Interviewer: How does a binder grip a surface where acidic side chains lie beside greasy ones? That is the problem this site poses, on a DUF6455 family protein from an unclassified Actibacterium.

The target is: MFGFAKLEEHGKLVDKMADAVGVDLDEMEQRGELSLEAREDLVKRCVGCADTCDCQQYLAQTPPGSAEAAPDYCLNRDAFAAMRGAKG

The starting 76-residue minibinder is: SSKKHMKKLVKFFKKIARFIKKQGLRLLYNQMKRNIKALIRAFKKGDVTFFMFVLIQIRKLIKKVIKKVKRMKANN

The predicted pose of the binder on its target:
Amino acid sequence: MFGFAKLEEHGKLVDKMADAVGVDLDEMEQRGELSLEAREDLVKRCVGCADTCDCQQYLAQTPPGSAEAAPDYCLNRDAFAAMRGAKG
Amino acid sequence: SSKKHMKKLVKFFKKIARFIKKQGLRLLYNQMKRNIKALIRAFKKGDVTFFMFVLIQIRKLIKKVIKKVKRMKANN
Repeated sequence: MFGFAKLEEHGKLVDKMADAVGVDLDEMEQRGELSLEAREDLVKRCVGCADTCDCQQYLAQTPPGSAEAAPDYCLNRDAFAAMRGAKG
Repeated sequence: SSKKHMKKLVKFFKKIARFIKKQGLRLLYNQMKRNIKALIRAFKKGDVTFFMFVLIQIRKLIKKVIKKVKRMKANN
């Protein structure tokens, strides 16, 4: 069971990583292109990640839209790749 | 009881949804409707984690509404 703070913290990390690879999750959700269940899945995978320090350091050095793919350790790497491909 | 608190919470969020609609913010209104439905589903299923997650999304949506309404007023 994850607390409110963990969900919020990892929600921000997921959002920042998506931004880094050029995916705007907030806009997708607003448009109905991303379900709440799918977004929760991204956050839950992120909460299970052992590399949050590496993730935070990577994101501090990675401007929005500047990455072609999430780092190898990111459990959401494939999900972000799929979203990038769907946007074309 | 928890059902009474849930009913009050849903009524409050529906009032916010009507306000969003009156502002002409159609996409945010549709998002709020989806969020309220998801909140009700999570409550009925007893899915506490998803319930909390949807509350976070509703809070983010309300912040976006406040920002947009402030911009609309500043342009006048």

Designer: The binder meets it with helices 2 and 3. Every structure and outcome here is computed, not measured.

Interviewer: In round one, is the binder mutation p.Phe50Tyr favourable?

Designer: No, it is predicted to be strongly unfavourable. This helix 3 ring still lies against target Leu36, Glu37 and Glu40, but its residue loses a backbone hydrogen bond to Glu40. The added hydroxyl may shift its seating. The starting design remains the parent.

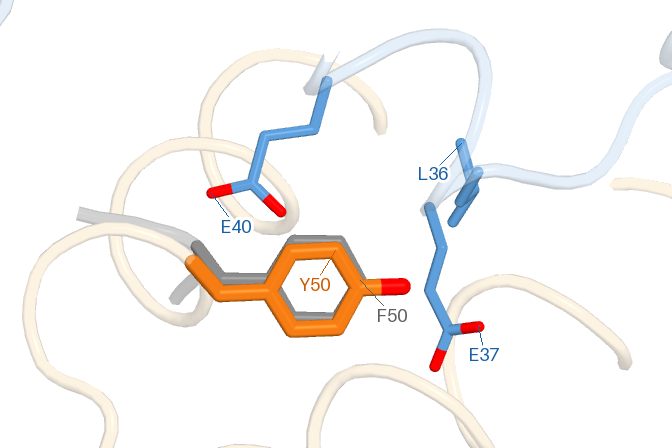
The p.Phe50Tyr site, with the old side chain gray, the new one orange, and target Leu36, Glu37 and Glu40 blue. Throughout, dashed lines are the polar contacts of just the one model drawn; the text goes by what most predictions agree on, which may be fewer bonds.

Interviewer: Are p.Phe50Lys, p.Phe53Lys and p.Lys64His together enhancing, neutral or detrimental?

Designer: Severely detrimental to predicted affinity, with no reliable placement. In the parent, binder Phe53 covers target Leu36, Arg39, Glu40 and Val43, while binder Lys64 only grazes the surface. Lysines probably cannot replace the two rings' packing, even near acids.

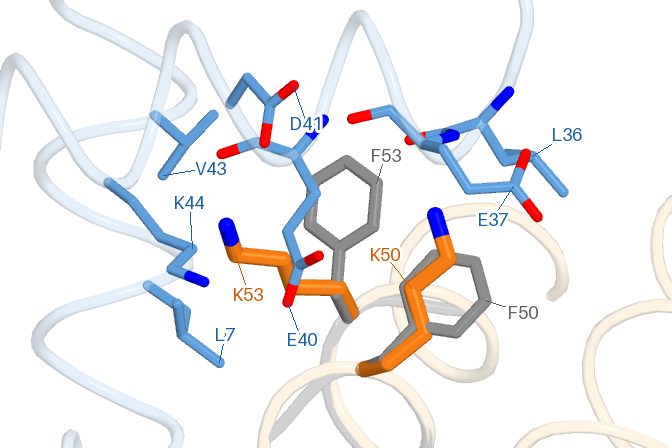
Mutations p.Phe50Lys and p.Phe53Lys overlaid on the parent's pose, near target Leu36, Glu37, Glu40 and Val43.

Interviewer: With p.Lys7Arg, p.Lys60Arg and p.Lys73Arg, is binding increased, decreased or unchanged?

Designer: Increased, in the prediction, and this becomes the parent. Only position 60 steadily touches the target, keeping its salt bridges to Asp15 and Asp26. Binder Val54 also gains contact with target Leu36. Arginine's broad charged group may span two acids better, but no mutation is isolated.

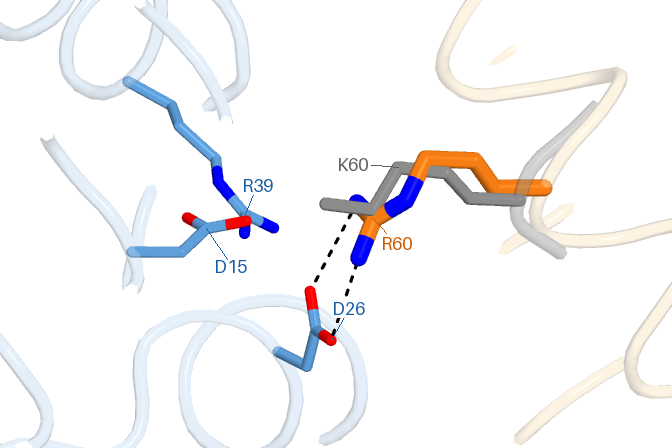
Mutation p.Lys60Arg beside target Asp15, Asp26 and Arg39.

Interviewer: Is pairing p.Phe50Trp with p.Gln57His favourable?

Designer: No, predicted binding is far worse, and no dependable pose emerges. Both original residues rest against target Leu36, where bulkier replacements may not fit.

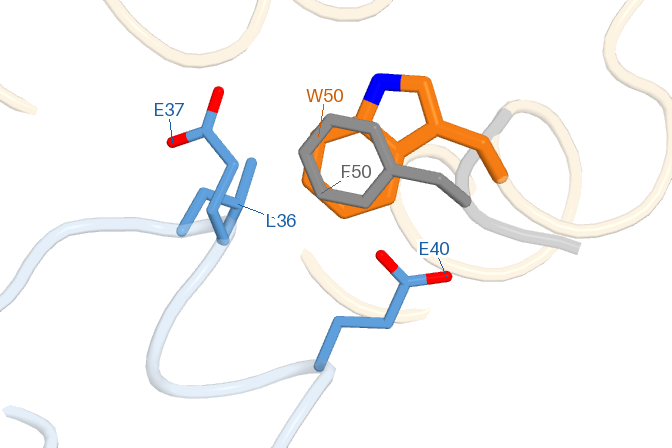
Mutation p.Phe50Trp with target Leu36, Glu37 and Glu40.

Interviewer: How would you classify p.Leu28Asn with p.Asn35Gln?

Designer: Enhancing for modelled affinity, so both helix 2 mutations carry forward. Binder Gln35 keeps contact with target Leu36 and adds a hydrogen bond to target Glu29, plausibly through its longer reach. Position 28 eases away from target Gln30, while binder Gln31 gains hydrogen bonds to target Glu29 and Gln30.

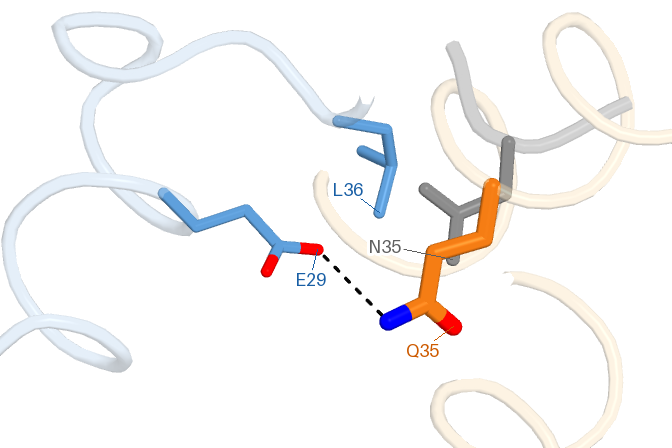
Mutation p.Asn35Gln beside target Glu29 and Leu36.

Interviewer: Does p.Phe53Lys alone raise or lower binding?

Designer: It sharply lowers predicted binding. The pose changes, and the lysine retains target Leu36 but loses Arg39, Glu40 and Val43. That patch seems to need a broad nonpolar face.

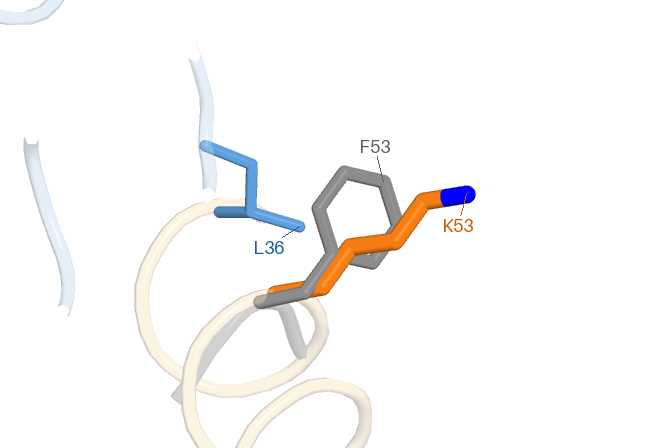
Mutation p.Phe53Lys near target Leu36, with the old binder overlaid on the new pose.

Interviewer: Is p.Gln35Arg with p.Phe50Tyr a favourable change?

Designer: It is predicted to be about neutral, so the parent stays. Binder Arg35 forms salt bridges with target Asp26 and Glu29 but approaches the target's positive Arg39, and binder Arg34 loses its hydrogen bonds. Binder Tyr50 keeps the backbone bond this time, so tyrosine's cost may depend on context.

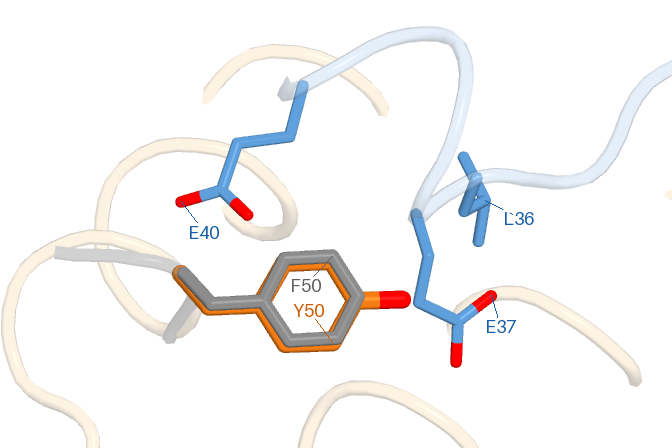
Mutation p.Phe50Tyr against target Leu36, Glu37 and Glu40.

Interviewer: Is p.Phe19Trp enhancing, neutral or detrimental?

Designer: Enhancing, by prediction, and it joins the parent. Neither ring at this helix 1 position steadily touches the target, so the contacts don't explain the gain.

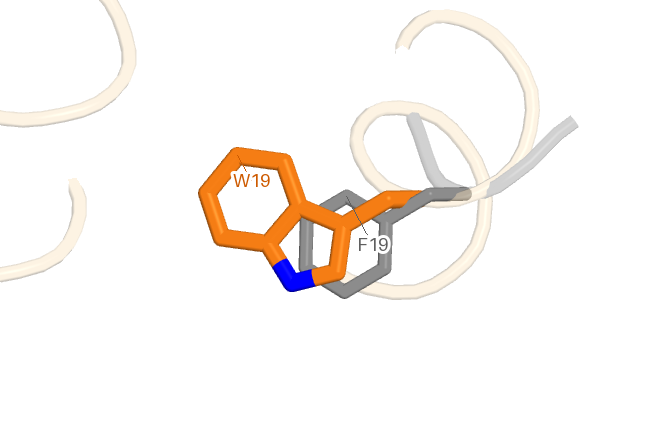
Mutation p.Phe19Trp, with no target residue close enough to draw.

Interviewer: What happens to binding with p.Phe53Ser and p.Lys64Asp?

Designer: Predicted binding falls steeply, leaving the placement uncertain. Serine removes the ring that meets target Val43, and aspartate puts a negative charge where lysine pairs with target Asp26. Either could be responsible.

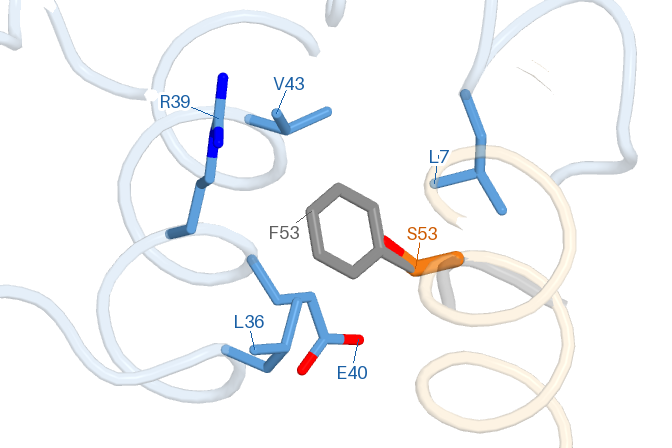
Mutation p.Phe53Ser overlaid on the parent's pose, near target Arg39, Glu40 and Val43.

Interviewer: Is p.Leu27Met favourable?

Designer: No, it is predicted to be unfavourable. Methionine keeps target Gln30 and also reaches Arg31, but binder Gln31 loses a hydrogen bond and binder Lys64 its salt bridge. Those losses may outweigh the extra packing.

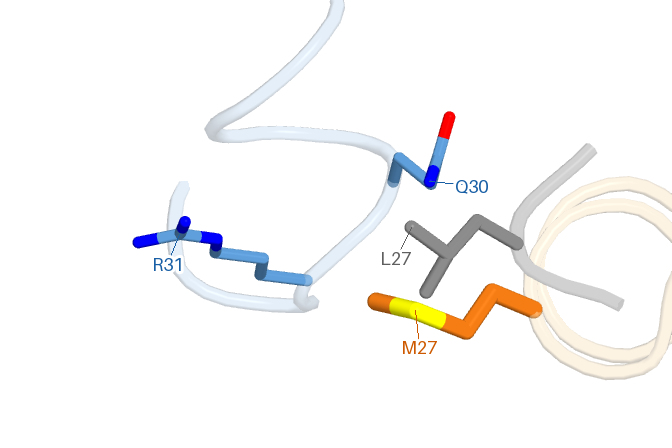
Mutation p.Leu27Met beside target Gln30 and Arg31.

Interviewer: How does p.Gln35Asn affect affinity?

Designer: The computed effect is detrimental. The shorter amide still touches target Leu36 but loses the hydrogen bond to Glu29, and new contacts elsewhere apparently don't compensate. This reversal isolates position 35 and supports the value of glutamine's reach.

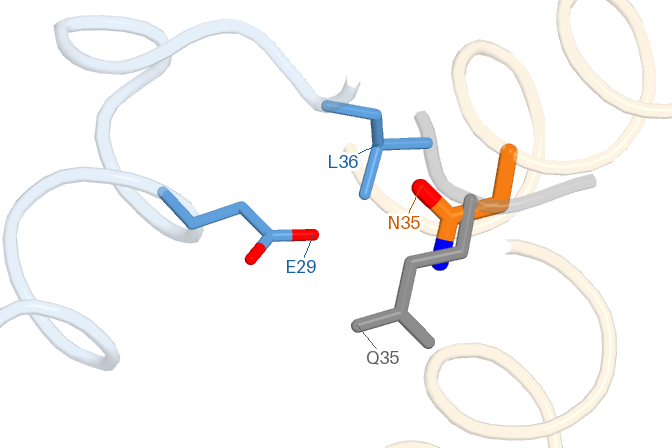
Mutation p.Gln35Asn with target Glu29 and Leu36.

Interviewer: Do p.Gln31Tyr and p.Phe50Tyr increase binding, decrease it or leave it unchanged?

Designer: They greatly decrease modelled binding. Position 31 trades hydrogen bonds to target Asp26 and Gln30 for one to Glu29, while binder Gln35 loses its contacts, perhaps displaced by the ring. Binder Tyr50 also lacks the backbone bond, so the blame can't be divided.

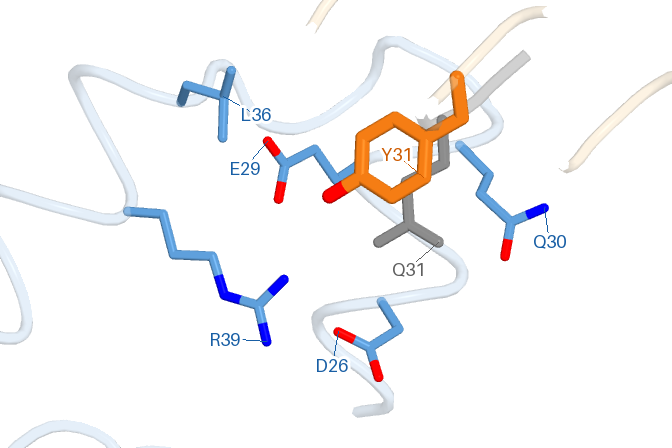
Mutation p.Gln31Tyr near target Asp26, Glu29 and Gln30.

Interviewer: Would you call p.Phe53His favourable?

Designer: No, it is highly unfavourable in the prediction. Histidine hydrogen-bonds to the backbone of target Leu36 and still touches Arg39 and Glu40, but loses Val43. A smaller, polar ring seems a poor substitute for hydrophobic coverage.

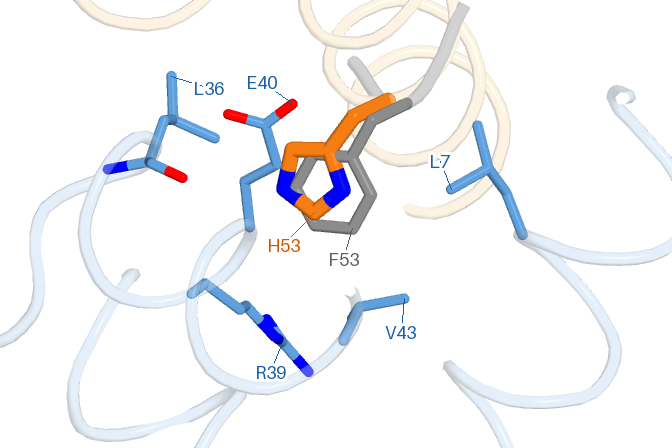
Mutation p.Phe53His among target Leu36, Arg39, Glu40 and Val43.

Interviewer: How do you classify p.Val48Thr, p.Phe50Trp and p.Leu55Ile together?

Designer: Strongly detrimental to expected affinity. Tryptophan keeps target Glu37 and Glu40 but loses Leu36. Position 48 has no stable contact either way, and position 55 still meets target Phe4. That makes tryptophan the likeliest cause, though it isn't isolated.

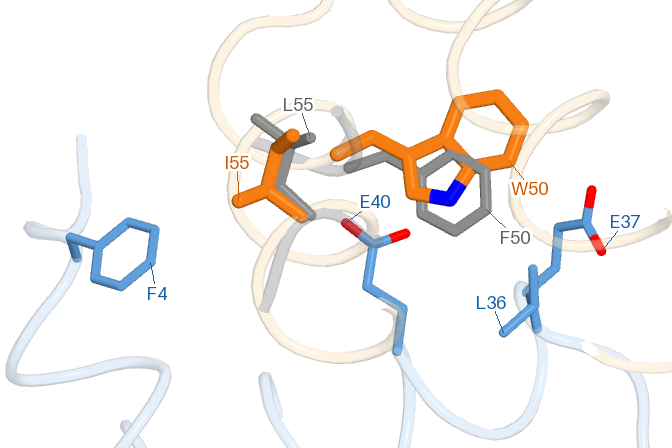
Mutations p.Phe50Trp and p.Leu55Ile with target Phe4, Leu36, Glu37 and Glu40.

Interviewer: Which way does binding move with p.Arg34Phe, p.Met52Tyr and p.Phe53Lys?

Designer: Far down, as predicted without any trustworthy pose. In the parent, binder Arg34 hydrogen-bonds to the backbone of target Glu29 and Gln30, which phenylalanine's side chain cannot do, and binder Met52 lies against target Phe4 and Leu7. Lysine at 53 is already damaging alone, so the other two are hard to judge.

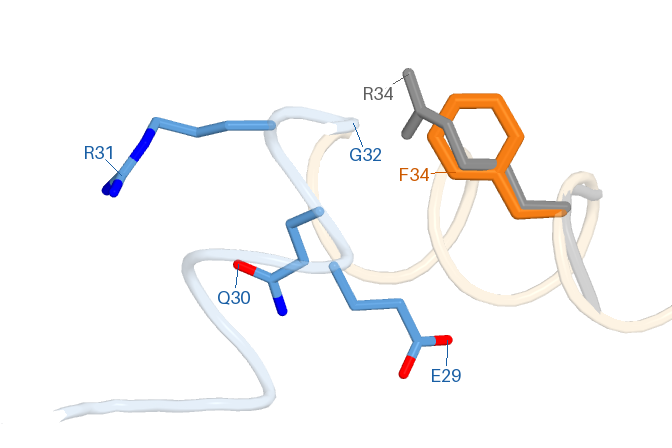
Mutation p.Arg34Phe overlaid on the parent's pose, near target Glu29, Gln30, Arg31 and Gly32.

Interviewer: Are p.Leu55Lys and p.Arg59Pro favourable together?

Designer: No, predicted binding is much worse. Position 55 loses its hydrophobic contact with target Phe4, and position 59 its salt bridge with target Glu8. Proline may also distort helix 3.

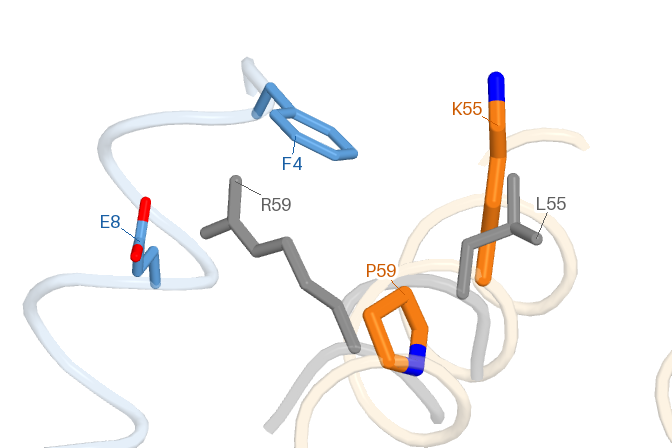
Mutations p.Leu55Lys and p.Arg59Pro with target Phe4 and Glu8.

Interviewer: Is p.Met6Leu with p.Asn28Leu enhancing, neutral or detrimental?

Designer: Roughly neutral for computed affinity, so the parent stays. Position 6 makes no lasting contact, and either residue at 28 only brushes target Gln30, which may explain the tolerance.

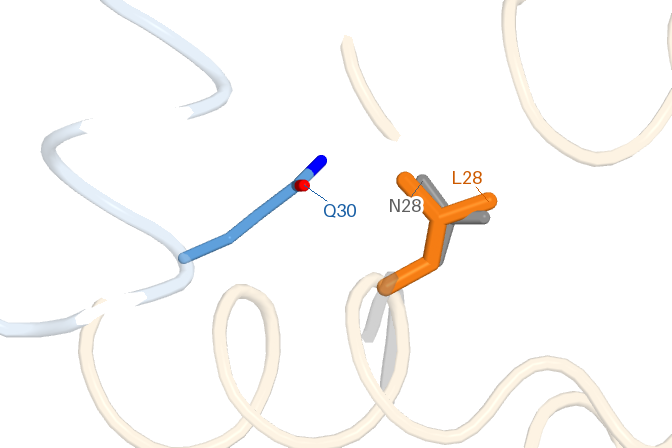
Mutation p.Asn28Leu beside target Gln30.

Interviewer: With p.Gln57Phe, is binding increased, decreased or unchanged?

Designer: Greatly decreased, in the prediction. The ring keeps target Leu36 and adds Arg39, but contacts shift elsewhere: binder Ala38 loses target Leu36, and binder Met52 loses target Leu7. Despite some new contacts, the bulk may unsettle both helices.

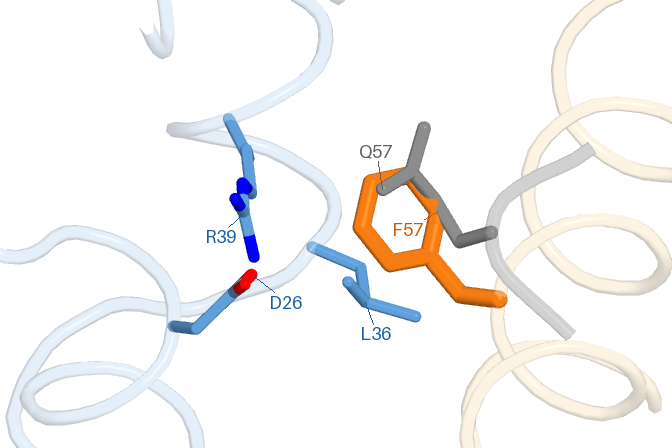
Mutation p.Gln57Phe near target Asp26, Leu36 and Arg39.

Interviewer: Which design is best overall?

Designer: The parent from round eight, carrying p.Lys7Arg, p.Phe19Trp, p.Leu28Asn, p.Asn35Gln, p.Lys60Arg and p.Lys73Arg. It is predicted to bind far better than the start, with a confidently modelled interface.

Its sequence is: SSKKHMRKLVKFFKKIARWIKKQGLRLNYNQMKRQIKALIRAFKKGDVTFFMFVLIQIRRLIKKVIKKVKRMRANN

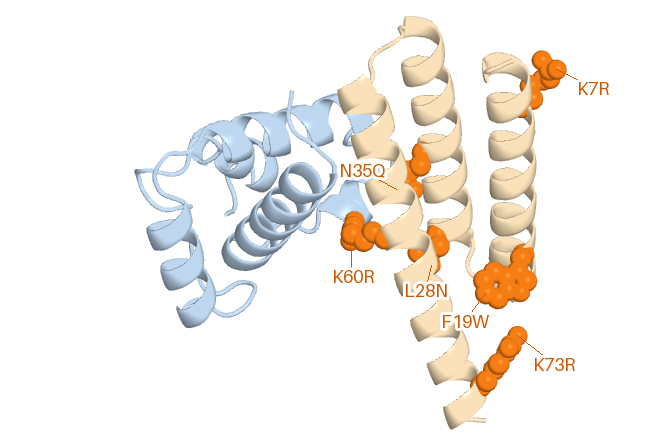
The whole final complex, with the target pale blue, the binder pale orange and side chains that differ from the start as orange spheres.

Interviewer: What does this target want from a binder?

Designer: The predictions favour a hydrophobic centre on helix 3: phenylalanines at 50 and 53 over the target's Leu36 to Val43 stretch, with binder Met52, Leu55 and Ile56 covering the area around target Phe4 and Leu7.

Around that centre, they favour positive side chains facing acids. Binder Arg41 meets target Glu37, binder Arg59 meets target Glu8, and binder Arg60 bridges target Asp15 and Asp26, sharing the latter with binder Lys64. On binder helix 2, the long hydrogen-bonding Gln31, Arg34 and Gln35 suit target Glu29 and Gln30. Binder Trp19 helps for reasons the contacts don't reveal.

They argue against polar or charged replacements at 53, bulk at 57, shortening 35, and combining lysine at 55 with proline at 59. Even another aromatic at 50 is risky, and an added contact need not help when its neighbours lose theirs.